# Covering a mixed polar and hydrophobic surface on a 3'-5' exonuclease

This site on a 3'-5' exonuclease from Paenibacillaceae poses three chemical problems at once. A strand edge offers backbone hydrogen bonds, hydrophobic side chains invite burial, and nearby acidic groups need either water or polar partners. Our binder has 65 residues with which to meet them. Every structure and every effect on binding described here comes from computation, not experiment.

Target sequence: MKTRSFTVIDFETSGLDPRKDRVIEMAAIRCVDGEIASEFSTLVRFDGKLSAKITELTGITDEMTATGMDEDTAFRILNRMIGDHVLIAHNAAFDLGFLHHSLLRIAGRSFPNSFIDTLTISRARHF

Starting binder: QSYRIPGIPGSVLRLPGQPLDPESRELLAKLRKILADYVSSIDSEDEYFERAVELVREFAREVRQ

This is the structural model for those sequences.
Amino acid sequence: MKTRSFTVIDFETSGLDPRKDRVIEMAAIRCVDGEIASEFSTLVRFDGKLSAKITELTGITDEMTATGMDEDTAFRILNRMIGDHVLIAHNAAFDLGFLHHSLLRIAGRSFPNSFIDTLTISRARHF
Amino acid sequence: QSYRIPGIPGSVLRLPGQPLDPESRELLAKLRKILADYVSSIDSEDEYFERAVELVREFAREVRQ
Repeated sequence: MKTRSFTVIDFETSGLDPRKDRVIEMAAIRCVDGEIASEFSTLVRFDGKLSAKITELTGITDEMTATGMDEDTAFRILNRMIGDHVLIAHNAAFDLGFLHHSLLRIAGRSFPNSFIDTLTISRARHF
Repeated sequence: QSYRIPGIPGSVLRLPGQPLDPESRELLAKLRKILADYVSSIDSEDEYFERAVELVREFAREVRQ
């Protein structure tokens, strides 16, 4: 039986280190019983400068992040949206590392959710 | 208007129970169709979730522009 209730998340970031780099775009789609129940996507304000490599990879520029949603607001919306559902992410250690450190910084606590890492599942499929 | 957030370009929020915005209906129909096509196959749950991640990434790109 296929899992039909979950929240899929994806982040774009200013770098690879969740302790010093920041989420610059977040997206989430919540599915309940096989139906899309809610969706959220936003650029997140980042006052630093993005490397040319990050802009090339993501298509996100300094100008775009300068007008993005306030980080505290973005993560509070995301946290309410994901609630306690199973989280889906590719290379989940990466995205969940950013979620963890961002929620600790912003709200003083991490997330309680279980997760499924599509990268780990993909590796298990190949012998 | 209730779907896109004024003053914050490249942002979208729809909460459970809110009606689907006509402007966003086509994007979400594409996403729902890809999920439905995957669910009807014999492929493993792994590919289902990989497609779900790709859909979220596509959604973000559509919203961003």

Target residues are labelled as such; all others belong to the binder. A short binder strand pairs with the edge around target E39 and S41. Helix 1 lies near target E35 and E39, while helix 2 crosses target F6, V8 and I29 and reaches the acids, target D10 and E25. Each mutant is made from the running best, initially the starting binder, and compared with it.

## 1. E45Q + R64E

E45Q + R64E is predicted to destabilize the complex greatly, and no reliable pose emerges. In helix 2, E45 hydrogen-bonds to target T3, and R64 forms a salt bridge with target E25 while resting on target L43, I60 and M64. Reversing that charge probably sets acid against acid, though the mutations are not tested separately.

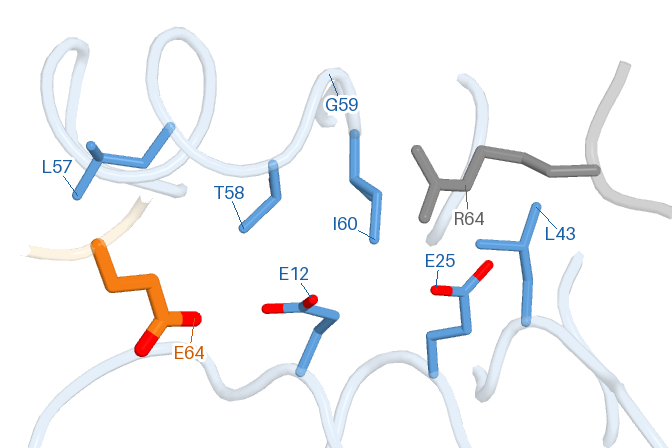
R64E overlaid on the earlier pose, with the old side chain gray, the new one orange, and target residues including E25, L43 and I60 blue. Dashes in these pictures mark polar contacts in a single prediction; the text goes by what most predictions agree on, which may be fewer bonds.

## 2. L13A + L15S

The L13A + L15S mutant ranks far lower and cannot be placed with confidence. Strand residue L13 lies against target F40 and I77, whereas loop residue L15 only grazes target A37 and S38. Losing the hydrophobic bulk of L13 seems the likelier cause.

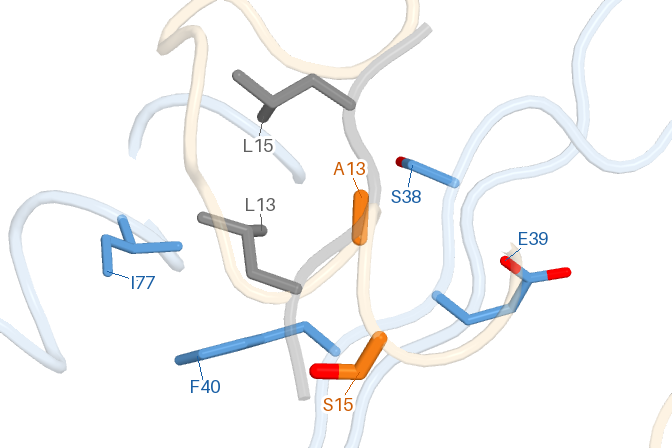
L13A + L15S beside target S38, E39, F40 and I77.

## 3. R14Q + S41K

With R14Q + S41K, the design is much less likely to bind, by the model, and its pose is uncertain. Strand residue R14 holds target E39 through both backbone pairing and a salt bridge, which glutamine cannot form. Binder S41, in a loop, sits near target K2, so a lysine there may add repulsion.

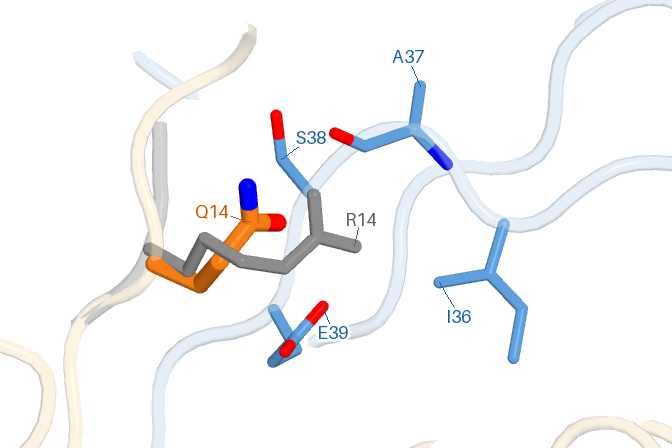
R14Q beside target I36, A37, S38 and E39.

## 4. V12Y + L31F

V12Y + L31F is computed to be strongly favorable and becomes the running best. On the strand, Y12 keeps the backbone bond to target S41 and adds packing against target E39. In helix 1, L31 scarcely reaches target I29 and I36, but F31 contacts both, along with target V8 and C31. The rings plausibly fill unused space, although neither can be credited alone. The gain comes despite R32 losing its salt bridge to target E35.

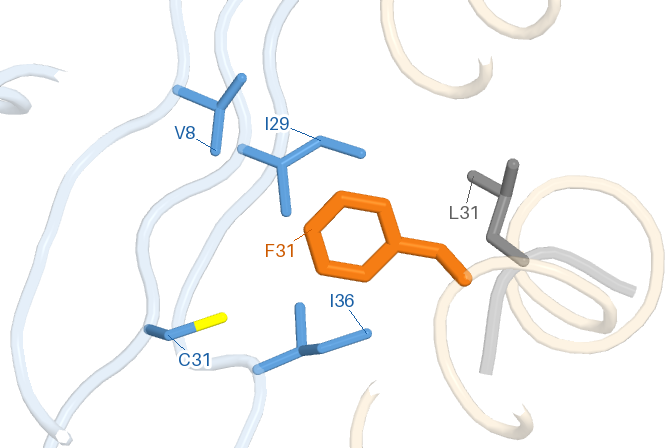
L31F among target V8, I29, C31 and I36.

## 5. R32F + E47W

A large destabilization is predicted for R32F + E47W. In the running best, R32 of helix 1 leans on target I36, and E47 of helix 2 just brushes target R125. Two charges give way to bulky rings, but without a dependable pose the contacts do not explain the loss.

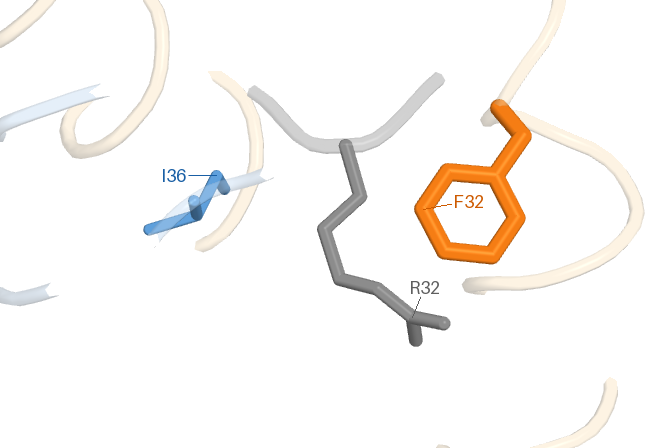
R32F beside target I36, overlaid on the earlier pose.

## 6. V39K + E45S

V39K + E45S ranks about level, so the running best stands. Position 39 in helix 1 trades contact with target G34 for a like charge near target R4, and position 45 gives up contacts that are already faint. New interactions, including L35 against target F6, may compensate.

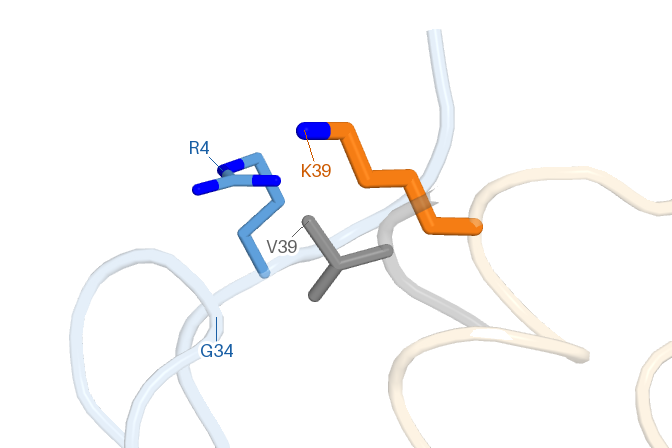
V39K near target R4 and G34.

## 7. F49W + V56F

The pair F49W + V56F is computed to be highly unfavorable, leaving no trustworthy pose. Both helix 2 positions already have hydrophobic partners: F49 meets target F6, I88 and I116, and V56 meets target V8, A27 and I29. Enlarging side chains that are already well packed probably causes crowding.

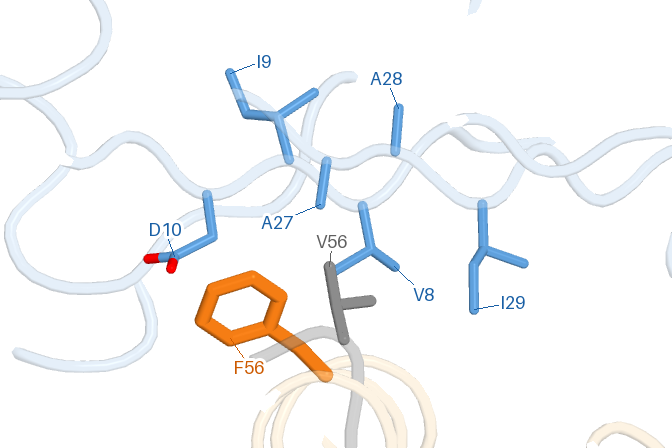
V56F overlaid on the earlier pose, near target V8, A27 and I29.

## 8. F59L + A60L

F59L + A60L ranks far below the running best, with its placement unresolved. In helix 2, the F59 ring spans target I29, E39, F40 and S41, while A60 lightly touches target E25, A27 and S41. Leucine may cover too little at 59 or fit awkwardly at 60.

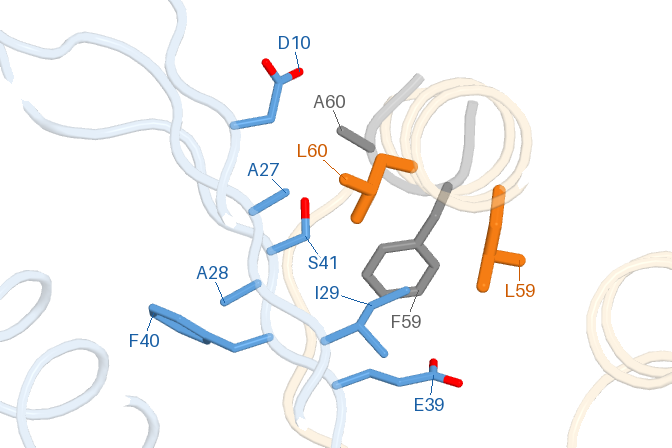
F59L + A60L with target A27, I29, E39, F40 and S41.

## 9. P9Q + R32Q

By the model, P9Q + R32Q is less likely to bind. Yet loop residue Q9 adds a backbone bond to proline's contact with target T67, and Q32 replaces packing on target I36 with hydrogen bonds to the backbone of target G34 and I36. Lost proline rigidity, or lost contacts such as V39 with target G34, may outweigh the new bonds.

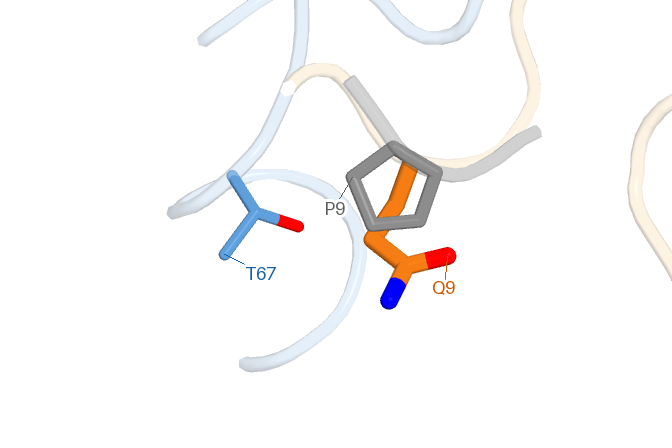
P9Q next to target T67.

## 10. R32K + F59I

R32K + F59I is predicted to be severely destabilizing, and no clear pose is found. Lysine keeps the charge beside target I36, while isoleucine removes the ring lying across target E39, F40 and S41. Together with mutant 8, this suggests that position 59 prefers an aromatic face, though neither mutant isolates it.

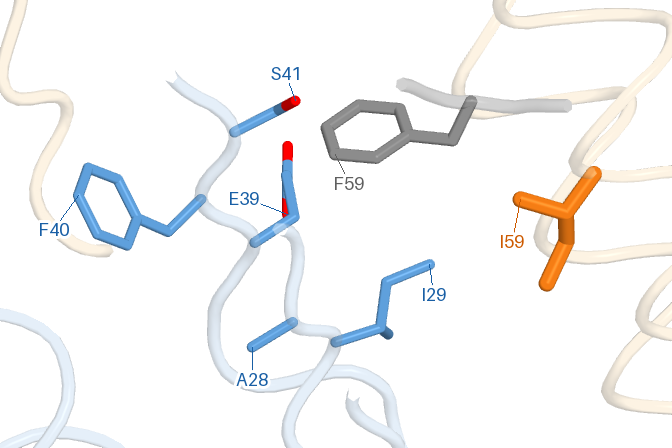
F59I overlaid on the earlier pose, beside target I29, E39, F40 and S41.

## 11. R14F + F31I

Introducing R14F + F31I drops the design far down the ranking, without a convincing pose. Phenylalanine cannot replace the salt bridge from R14 to target E39, and isoleucine has less reach than F31 toward target V8, I29, C31 and I36. Either loss could be responsible.

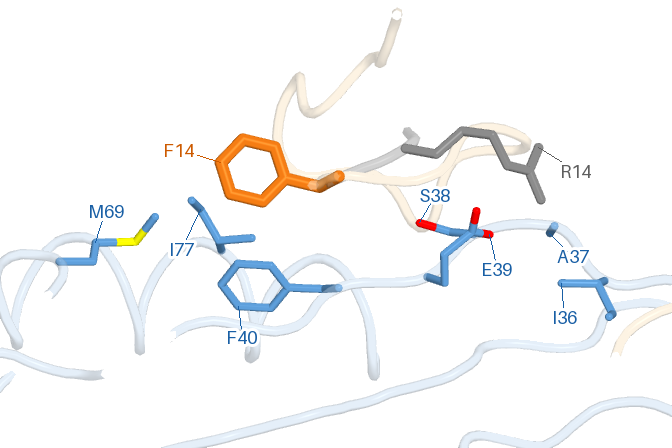
R14F overlaid on the earlier pose, near target I36, S38, E39 and F40.

## 12. L28W + Y38Q

L28W + Y38Q is computed to be unfavorable. In helix 1, W28 touches target I36 and E39 just as leucine does, so its bulk finds no new partner. Q38 loses the tyrosine's packing and hydrogen bonds at target K2 and T3, which may contribute to the decline.

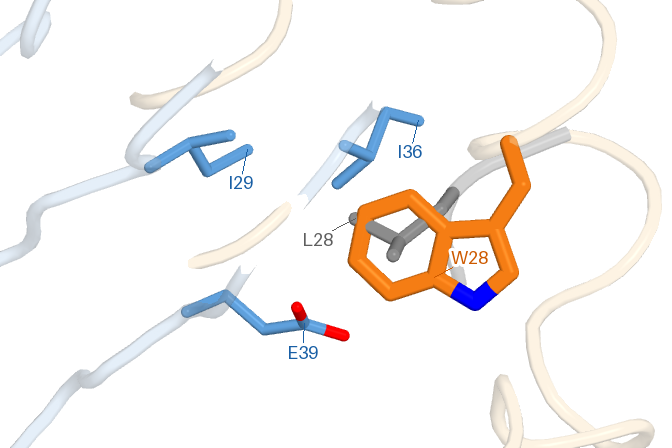
L28W beside target I29, I36 and E39.

## 13. Y48L + V53M

The model makes Y48L + V53M much less likely to bind and leaves its pose in doubt. On helix 2, Y48 rests against target F6, and V53 against target V8 and A89. Leucine gives up an aromatic contact, and methionine may be too long for valine's place.

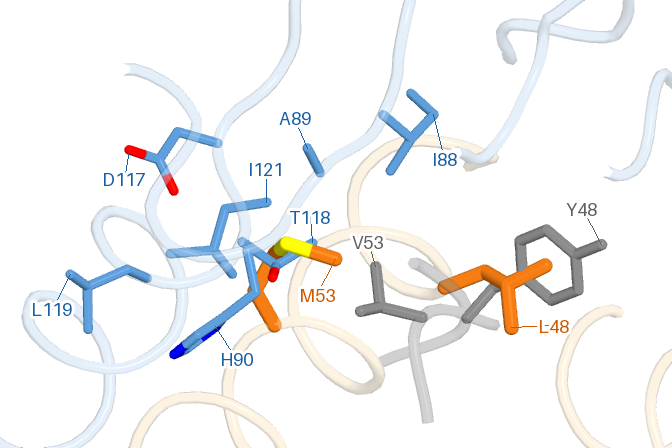
Y48L + V53M overlaid on the earlier pose, near target I88, A89, H90 and T118.

## 14. Y12T + V56L

Y12T + V56L ranks much lower, with no reliable arrangement of the chains. Threonine removes the ring that covers target E39. Leucine, like phenylalanine in mutant 7, may overfill the space that V56 occupies among target V8, A27 and I29.

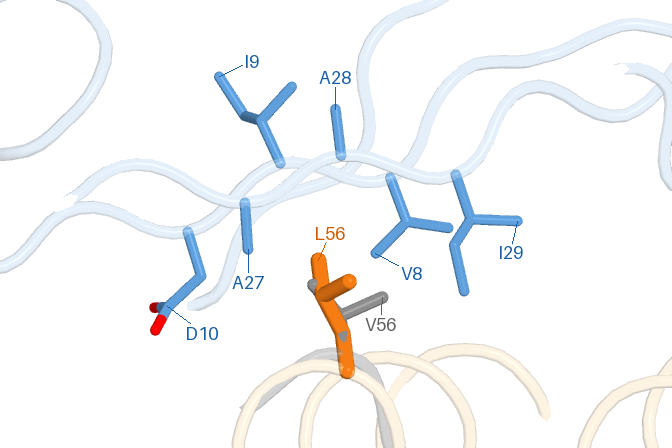
V56L with target V8, A27 and I29.

## 15. E50V + A60Y

E50V + A60Y is predicted to destabilize the complex. Y60 reaches much further than alanine, hydrogen-bonding to target D10 and E12. Earlier in helix 2, V50 touches target T118 but loses glutamate's hydrogen bond to target S122 and salt bridge to target R125. That loss, or the cost of stripping water from the target's acids, may exceed the gain.

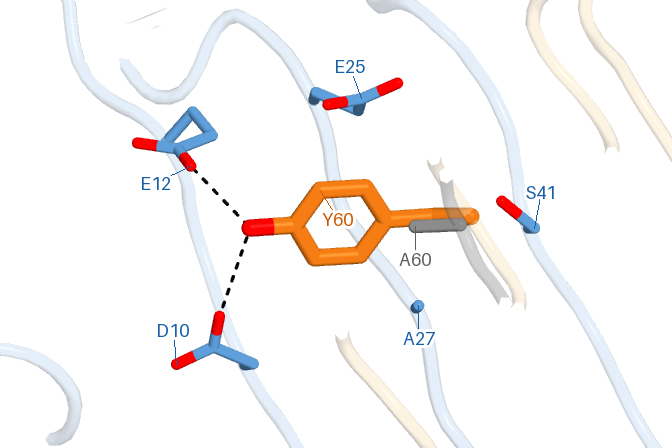
A60Y among target D10, E12, E25, A27 and S41.

## 16. G17D + L28Q

G17D + L28Q is predicted to stabilize the complex and becomes the running best. Loop position 17 hardly contacts target A37 before or after. Q28 exchanges leucine's packing on target I36 and E39 for contact with target E35 and a hydrogen bond to the backbone of target I36. Meanwhile L27 takes up both former partners of L28, although F31 loses target V8 and I29. Adding a polar bond while a neighbour maintains the packing may explain the gain, but G17D could also contribute.

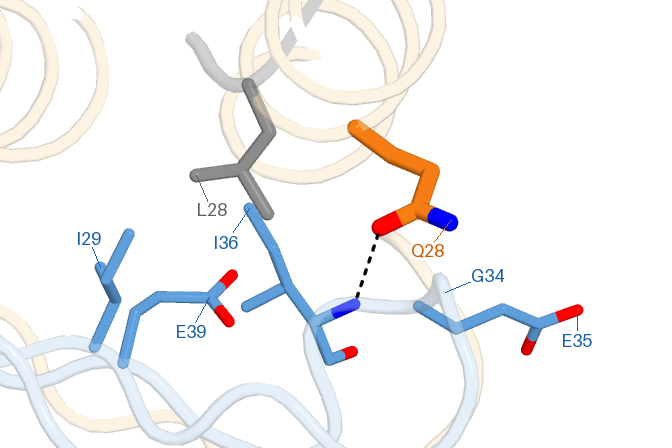
L28Q beside target G34, E35, I36 and E39.

## 17. E50Y + L55N

The E50Y + L55N mutant ranks lower. Y50 lies against target H90 in place of glutamate's contact with target T118 and hydrogen bond to target S122. Also in helix 2, N55 loses a marginal contact with target I29. As in mutant 15, the missing bond to target S122 is a plausible cost.

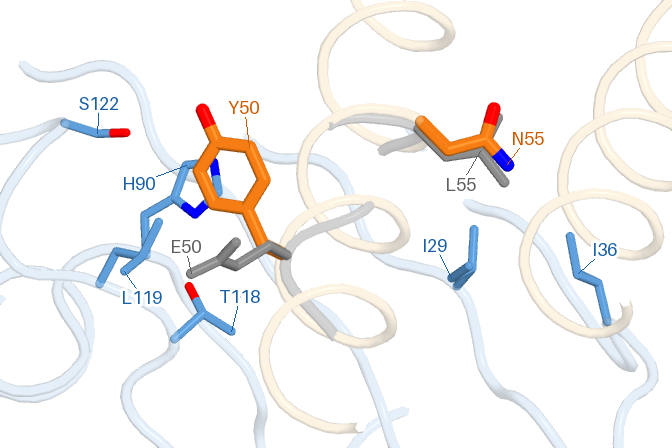
E50Y + L55N with target I29, H90, T118 and S122.

## 18. R14N + V53Y

R14N + V53Y is computed to be very unfavorable. N14 retains backbone pairing with target E39 and hydrogen-bonds to it, but loses the salt bridge and the bonds to target I36 and S38. Y53 leaves valine's partners, target V8 and A89, for target D10 and H90. Lost charge pairing and displaced hydrophobic packing could both matter.

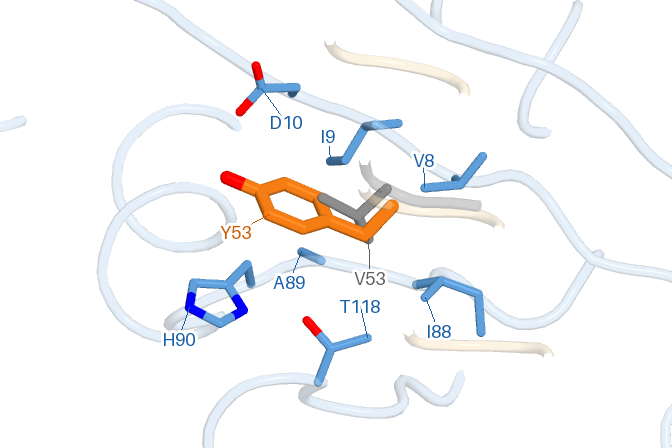
V53Y near target V8, D10, A89 and H90.

## The best design

The overall best carries V12Y + L31F from mutant 4 and G17D + L28Q from mutant 16. It ranks far higher than the start, and its interface is predicted with confidence.

Final binder: QSYRIPGIPGSYLRLPDQPLDPESRELQAKFRKILADYVSSIDSEDEYFERAVELVREFAREVRQ

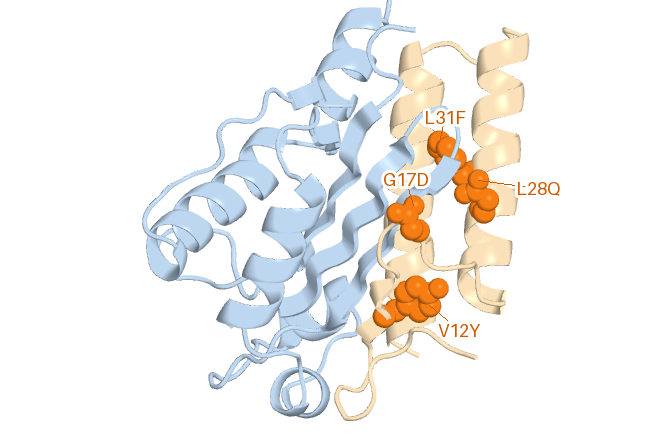
The whole final complex, with the target pale blue, the binder pale orange, and side chains that differ from the start as orange spheres.

## What this target wants from a binder

Because the mutations come in pairs, preferences at single positions are inferences. Along the strand edge, the predictions favor backbone pairing from binder positions 10, 12 and 14 to target L43, S41 and E39. They support an aromatic ring at 12, a substantial hydrophobic side chain at 13, and arginine at 14 opposite target E39. Every mutant that removes this arginine ranks far lower.

In helix 1, the favored combination is phenylalanine at 31 beside target C31 and I36, glutamine at 28 bonding to the target backbone, and leucine at 27 packing alongside. In helix 2, the predictions favor keeping the starting pattern: aromatics at 48, 49 and 59, compact valines at 53 and 56, and glutamate at 50 near target S122. R64 pairs with target E25, and R57, which is never varied, pairs with target D10.

The predictions argue against enlarging those valines, trimming L13 or the interface rings, and placing an acid opposite target E25. They also caution against valuing hydrogen bonds in isolation, since mutants can gain several and still rank lower.